The starting design is a 92-residue minibinder that lays its first strand alongside a strand of its target, a glycosyltransferase from Hafnia, and rests two helices on the neighbouring surface.

Target sequence: MKIIIINVRDIREENMEKHHSHLTITAAVIVKNEERCIARCIDSLSPVFDEIIVIDTGSQDATLAILGEPQYCQAVTLFQMTWDDDFSKPRNLAIDKAQGHYIFFIDAESIYQ

Starting binder: QKNKRYYIIIEAEKVDKEYPAKLEKLEENVFEYKVGNYVFKIYIFSTKEEALEAMEELKKKLEKMINVEELKEIAEYVIKAIEAVEKILKSQ

Predicted complex (target, then binder):
């Protein structure tokens, strides 16, 4: 199991007043062909995380169909891209899109197990 | 990635070997903490004061993660790693 936790902030938002600022956390899940795990992964993350980002890198199984179901479509923000053997590209996309103060990169299979 | 400022990065990996708890400073801003079946690397890109504040806030969120069975083990170990690094930072 491998997890990466990143505390990062958008520089443009650092000058905004945050009198009601609360620490928020984003789960970022990079997936390809995880139809066995993705539903349970999202279900485990939903009670804890303020935002769930899923980046699909070319699933051909039922992964995208599961993510399209109403309960998951409303619970996650889905991005799709083509896998090219470079994990930094989907990771950087998640960092760019995440709105949380902390980004947890979580492997869907690791949570299932 | 543009327009982002990094404060801390924590990498956690579950491994087959079991380690006694040991914190090692690899570089001025990089720590390695081995405990149980986990190896952590903690990178600090902010000031010490900013990192300590972020770590305390992160611990509060991790304490809520303990209530989710699938996340409990990793959350408990990340908390231990944070506390080990906090002790070193506060002693400086």
């Amino acid at each position: 199991m491998k997890i990466i936790i990143i505390n990062v902030r958008d520089i443009r938002e650092e000058n905004m007043e945050k009198h009601h600022s609360h620490l928020t956390i984003t789960a970022a899940v990079i997936v390809k062909n995880e139809e066995r795990c993705i539903a349970r992964c999202i279900d485990s993350l939903s009670p804890v995380f303020d935002e769930i980002i899923v980046i699909d890198t070319g699933s051909q199984d039922a992964t995208l169909a599961i993510l399209g179901e109403p309960q998951y479509c409303q619970a996650v923000t889905l991005f799709q891209m083509t896998w090219d053997d470079d994990f930094s590209k989907p990771r950087n996309l998640a960092i760019d899109k995440a709105q949380g103060h902390y980004i947890f990169f979580i492997d869907a299979e690791s949570i299932y197990q | 990635q543009k327009n982002k400022r990094y404060y801390i990065i924590i990498e956690a990996e579950k491994v087959d070997k079991e380690y006694p708890a040991k914190l090692e400073k690899l570089e001025e801003n990089v720590f390695e903490y081995k405990v149980g079946n986990y190896v952590f690397k903690i990178y600090i890109f902010s000031t010490k004061e900013e990192a300590l504040e972020a770590m305390e806030e992160l611990k509060k969120k991790l304490e809520k993660m303990i209530n989710v069975e699938e996340l409990k083990e990793i959350a408990e170990y990340v908390i231990k790693a944070i506390e080990a690094v906090e002790k070193i930072l506060k002693s400086q």

Backbone hydrogen bonds join binder residues 3 to 14 to the target's M1 to I11, while the helices cover a largely hydrophobic patch that includes target I5, L23, V48, Y102 and F104. Nothing here is measured in a lab: structures and outcomes alike are computed. Each trial makes one mutation in the template, the best binder so far.

What does I to V at position 9 do to binding?

Prediction: Binding is essentially unchanged, and the template stays. Valine touches target I6 just as isoleucine does, so the extra methyl group seems dispensable at this strand position.

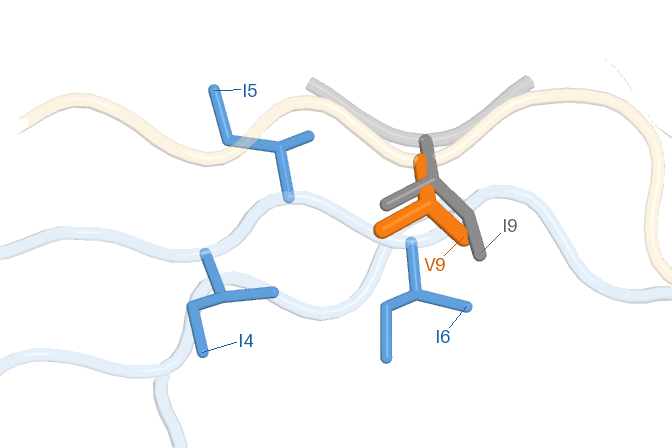
I to V at position 9, with the old side chain gray, the new one orange, and target I4, I5 and I6 blue. Each close-up shows one of several predicted models, with close polar atoms joined by dashes; some don't hold up in repeat predictions, and the text doesn't count them.

Does the binder lose affinity with A to W at position 54?

Prediction: Yes, affinity falls. This alanine in the first helix hydrogen-bonds through its backbone to target Y102, whereas tryptophan finds no steady contact. The binder shifts and loses its backbone bonds to target R9 and I11, suggesting that the large ring cannot fit the original arrangement.

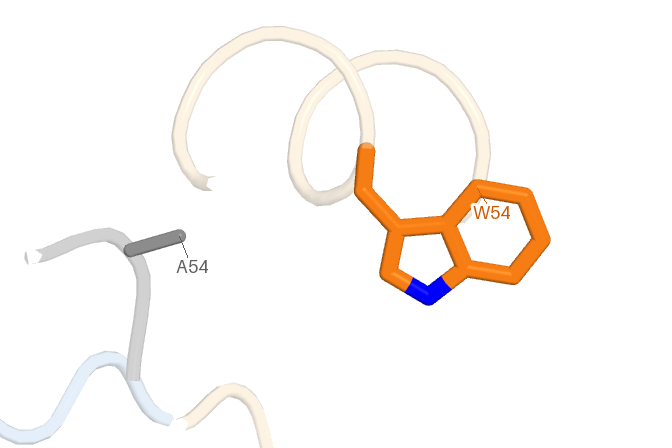
A to W at position 54, with the old binder laid onto the new pose and no target residue near enough to draw.

Does N to L at position 3 disrupt association with the target?

Prediction: No, association is about the same, and the template is kept. Either residue in this loop bonds to target I11 through the backbone, which probably explains why the side chain matters little.

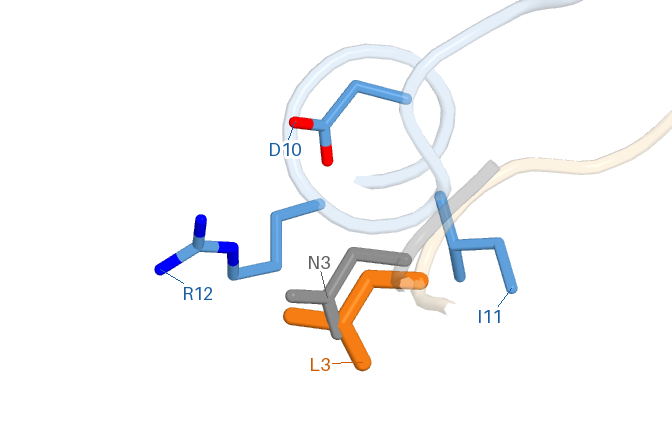
N to L at position 3, beside target D10, I11 and R12.

How does I to Y at position 8 affect binding?

Prediction: Binding weakens. Tyrosine keeps the strand's backbone bond to target N7 and adds contact with N7 and Y102, but binder L58 loses touch with target I5. The ring may gain its contacts by crowding the nearby helix.

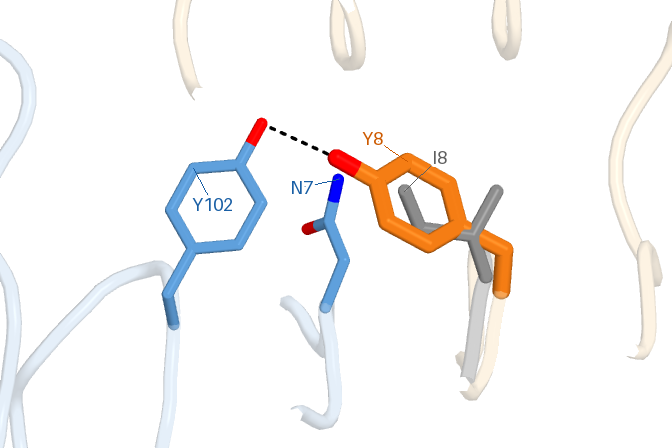
I to Y at position 8, beside target N7 and Y102.

Does Y to L at position 6 cost affinity?

Prediction: Yes, affinity drops. The tyrosine reaches from the strand to lie against target I6, V8 and I95. Leucine only grazes target I6, N7 and V8, so this surface appears to need the longer, broader side chain.

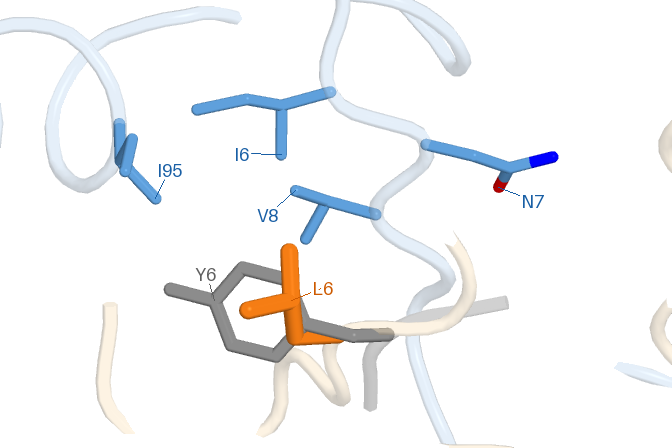
Y to L at position 6, with target I6, N7, V8 and I95.

Is association disrupted by V to L at position 68?

Prediction: Yes, it suffers. Valine, in the loop between the helices, touches target S44 and V48, while leucine keeps only S44. The binder also shifts, breaking its backbone bonds to target R9 and I11. A longer side chain may be a poor fit here even though it is still hydrophobic.

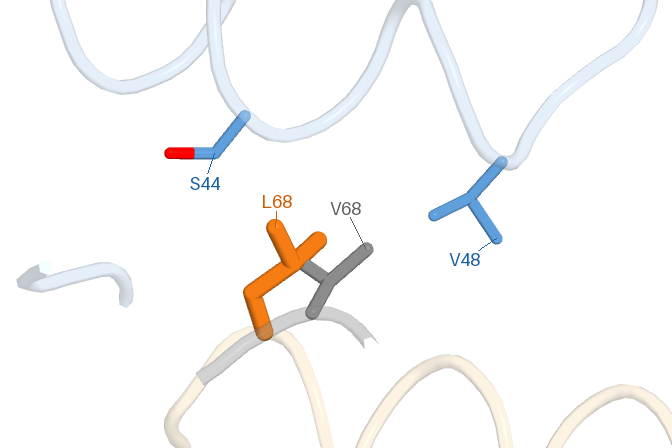
V to L at position 68, with target S44 and V48.

What consequence does Y to P at position 7 have for binding?

Prediction: Binding becomes far weaker. Tyrosine pairs with the backbone of target N7, rests against N7 and R9, and hydrogen-bonds to target E14. Proline merely touches N7, and the binder's backbone bond to target I11 goes too. The likely cause is that proline lacks an amide hydrogen and distorts strands.

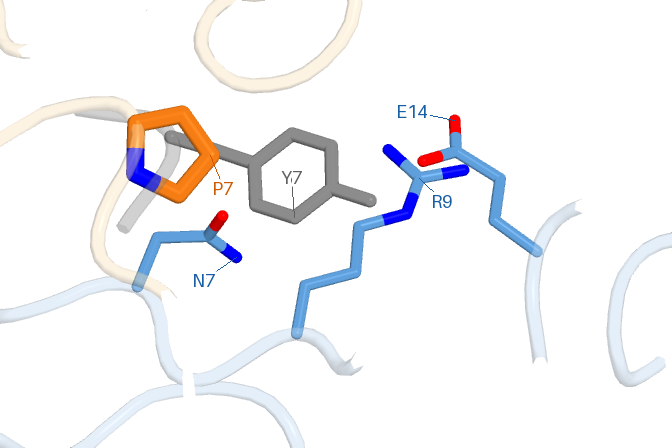
Y to P at position 7, with target N7, R9 and E14.

Is affinity lost with K to I at position 14?

Prediction: Yes, it declines. Both residues touch target M1 and pair with its backbone at the end of the strand. Elsewhere, binder Y38 leaves target M1 and binder V68 leaves target S44, while binder N3 and K4 gain contacts. These scattered changes offer no clear explanation.

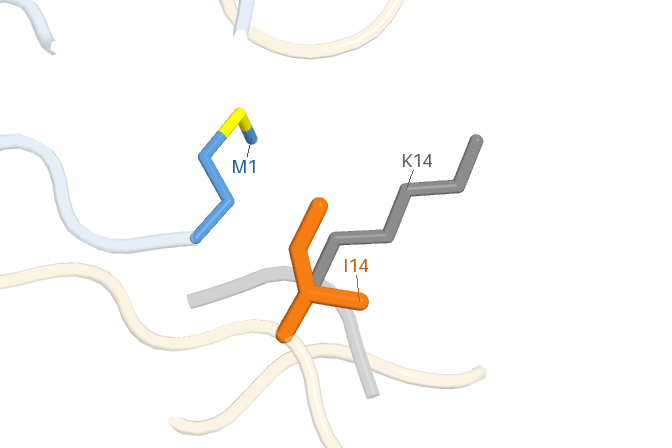
K to I at position 14, next to target M1.

Does R to E at position 5 interfere with association?

Prediction: No, association is largely unaffected, and the template stands. Arginine makes a backbone bond to target R9, which glutamate only brushes. This part of the strand seems to tolerate both looser pairing and a reversed charge.

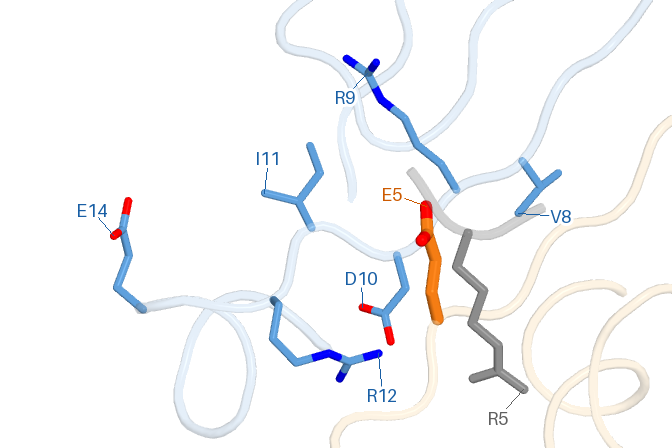
R to E at position 5, with target V8 through R12 and E14.

What happens to binding with I to D at position 10?

Prediction: Binding becomes much weaker. Isoleucine sits within the paired strand, bonded to the backbone of target I5. The aspartate variant cannot be placed reliably, so its contacts are unknown, though putting a charge in hydrophobic surroundings is a plausible penalty.

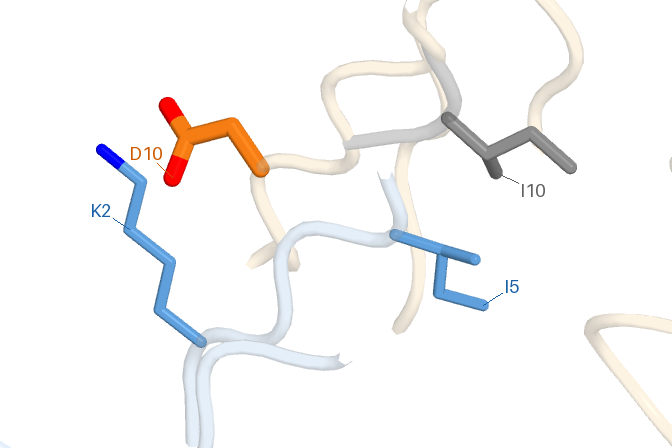
I to D at position 10, with the variant laid onto the template's pose beside target K2 and I5.

Does K to F at position 64 reduce affinity?

Prediction: No, affinity is roughly preserved. Lysine, on the first helix, scarcely reaches target V48, while phenylalanine settles against it. The added contact brings no clear benefit, and the template keeps its lysine.

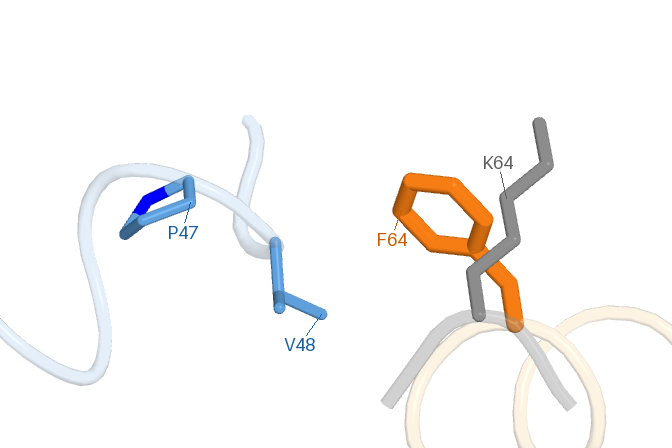
K to F at position 64, near target P47 and V48.

Does K to L at position 61 disrupt association?

Prediction: No, association improves, and this variant becomes the template. Lysine, also on the first helix, touches target L23 and I25, hydrogen-bonds to the L23 backbone and forms a salt bridge with target D50. Leucine gives up the polar bonds but keeps L23 and I25 and adds target Y102, which binder E57 now touches and hydrogen-bonds to as well. Hydrophobic packing here appears to be worth more than the salt bridge.

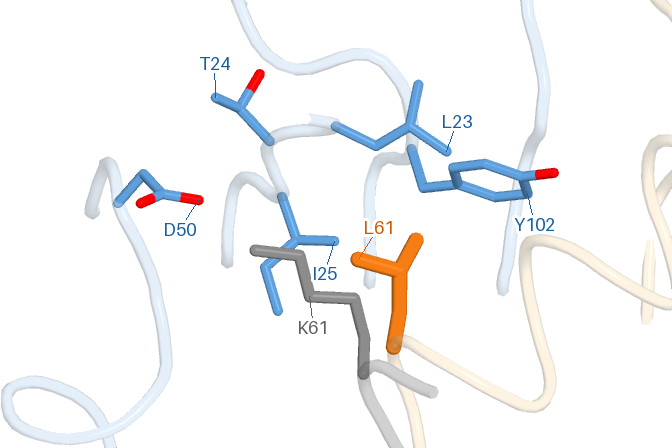
K to L at position 61, among target L23, T24, I25, D50 and Y102.

How does binding respond to Y to N at position 7?

Prediction: Binding strengthens, and the mutation joins L61 in the template. Asparagine loses tyrosine's contacts with target R9 and E14, but keeps the backbone pairing with target N7 and adds a hydrogen bond to that residue. Target R9 now lies against binder R5 and forms a salt bridge with binder E53. Unlike proline, the small amide preserves the strand pairing, and it may free R9 for other partners.

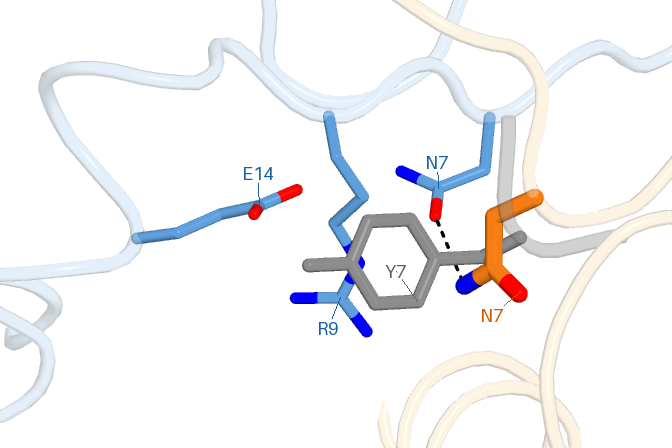
Y to N at position 7, with target N7, R9 and E14.

Does the binder lose affinity with A to I at position 54?

Prediction: Yes, affinity is lower. Isoleucine retains alanine's contact and backbone bond with target Y102 and also reaches target N7. However, binder R5 and E53 lose their new contacts with target R9, and binder E57 no longer rests against Y102. As with tryptophan, extra bulk here seems to unsettle other contacts.

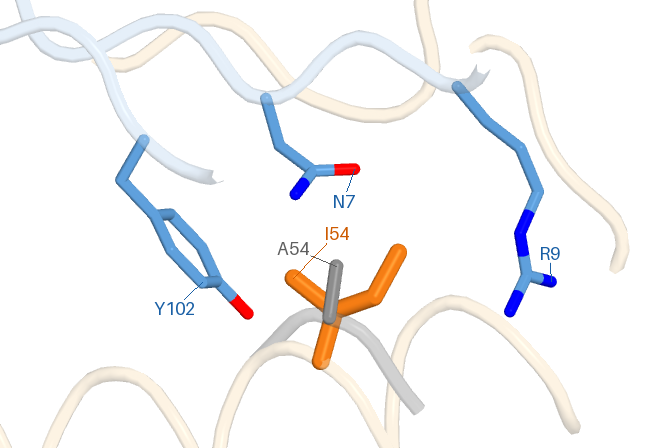
A to I at position 54, with target N7, R9 and Y102.

Is association impaired by L to F at position 58?

Prediction: Yes, severely. Both residues reach from the first helix to target I5, Y102 and F104, but with phenylalanine, binder A54 loses its packing against Y102 and binder L62 parts from F104. The ring may wedge the helix away, although the contacts only partly explain so large a drop.

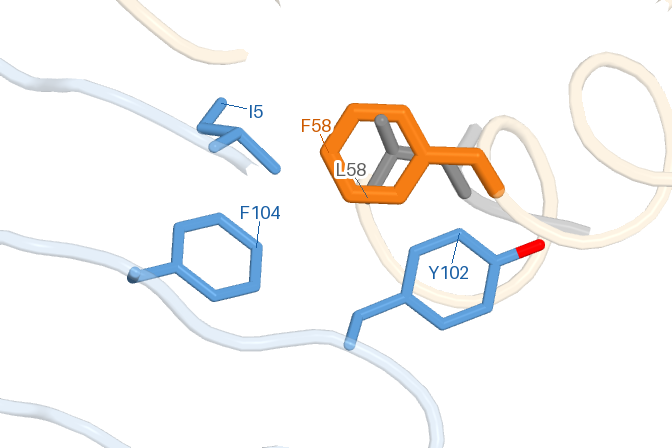
L to F at position 58, with target I5, Y102 and F104.

What effect does E to N at position 57 have on binding?

Prediction: Little or none, so the template is retained. The shorter asparagine still reaches from the helix to target L23 but loses glutamate's contact and hydrogen bond with target Y102. That bond therefore seems unlikely to be the main reason L61 helps.

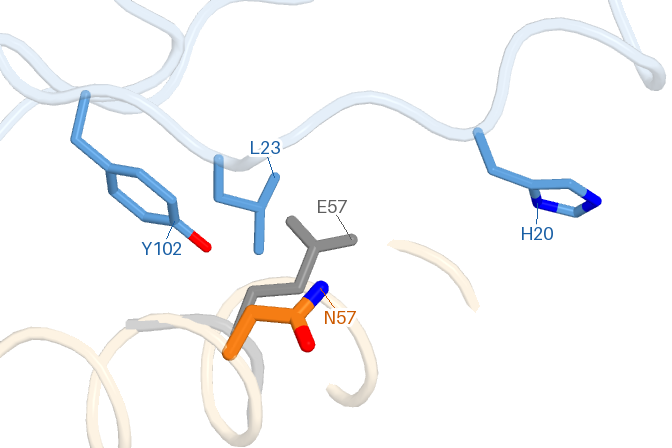
E to N at position 57, near target H20, L23 and Y102.

Does L to F at position 71 cost affinity?

Prediction: No, affinity holds about level, and the template keeps leucine. On the second helix, leucine touches target I111, while phenylalanine also reaches target L45, V48 and F49. There seems to be room for a ring, but no clear reward for it.

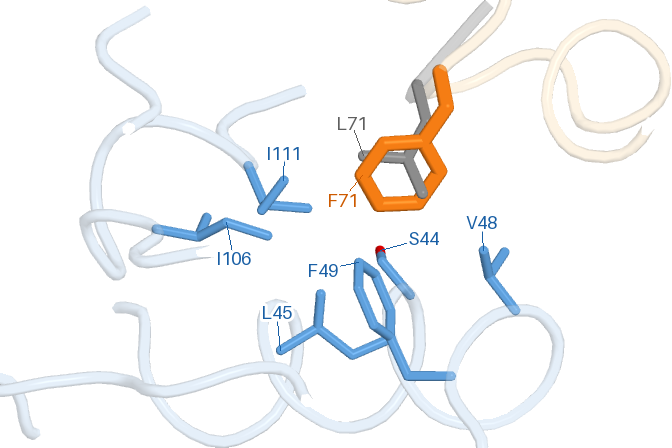
L to F at position 71, among target S44, L45, V48, F49, I106 and I111.

The best design carries K to L at position 61 and Y to N at position 7. It is predicted to bind far better than the starting design, and its interface is modelled with confidence.

Final binder: QKNKRYNIIIEAEKVDKEYPAKLEKLEENVFEYKVGNYVFKIYIFSTKEEALEAMEELKKLLEKMINVEELKEIAEYVIKAIEAVEKILKSQ

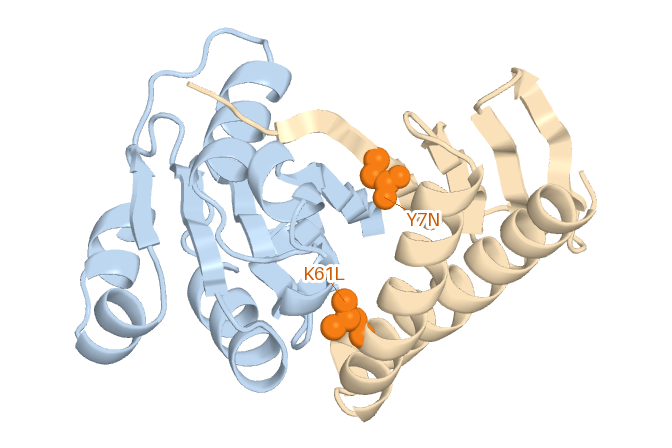
The final complex, with the target pale blue, the binder pale orange, and the mutated side chains at positions 7 and 61 as orange spheres.

Against this target, the predictions favor a binder strand that pairs along target M1 to I11. On that strand they prefer tyrosine at position 6 to reach target I95, a small hydrogen-bonding asparagine at 7, isoleucine at 8 and 10, and lysine at 14. Proline at 7 and aspartate at 10 are especially worth avoiding.

Away from the strand, the predictions favor hydrophobic side chains of the right size: alanine at binder position 54, leucine at 58 against target I5, Y102 and F104, leucine at 61 against target L23, I25 and Y102, and valine at 68 beside target V48. Binder positions 3, 5, 9, 57, 64 and 71 tolerate the mutations tried. Extra bulk at 8, 54, 58 or 68 is predicted to weaken binding, even when the larger side chain makes new contacts of its own.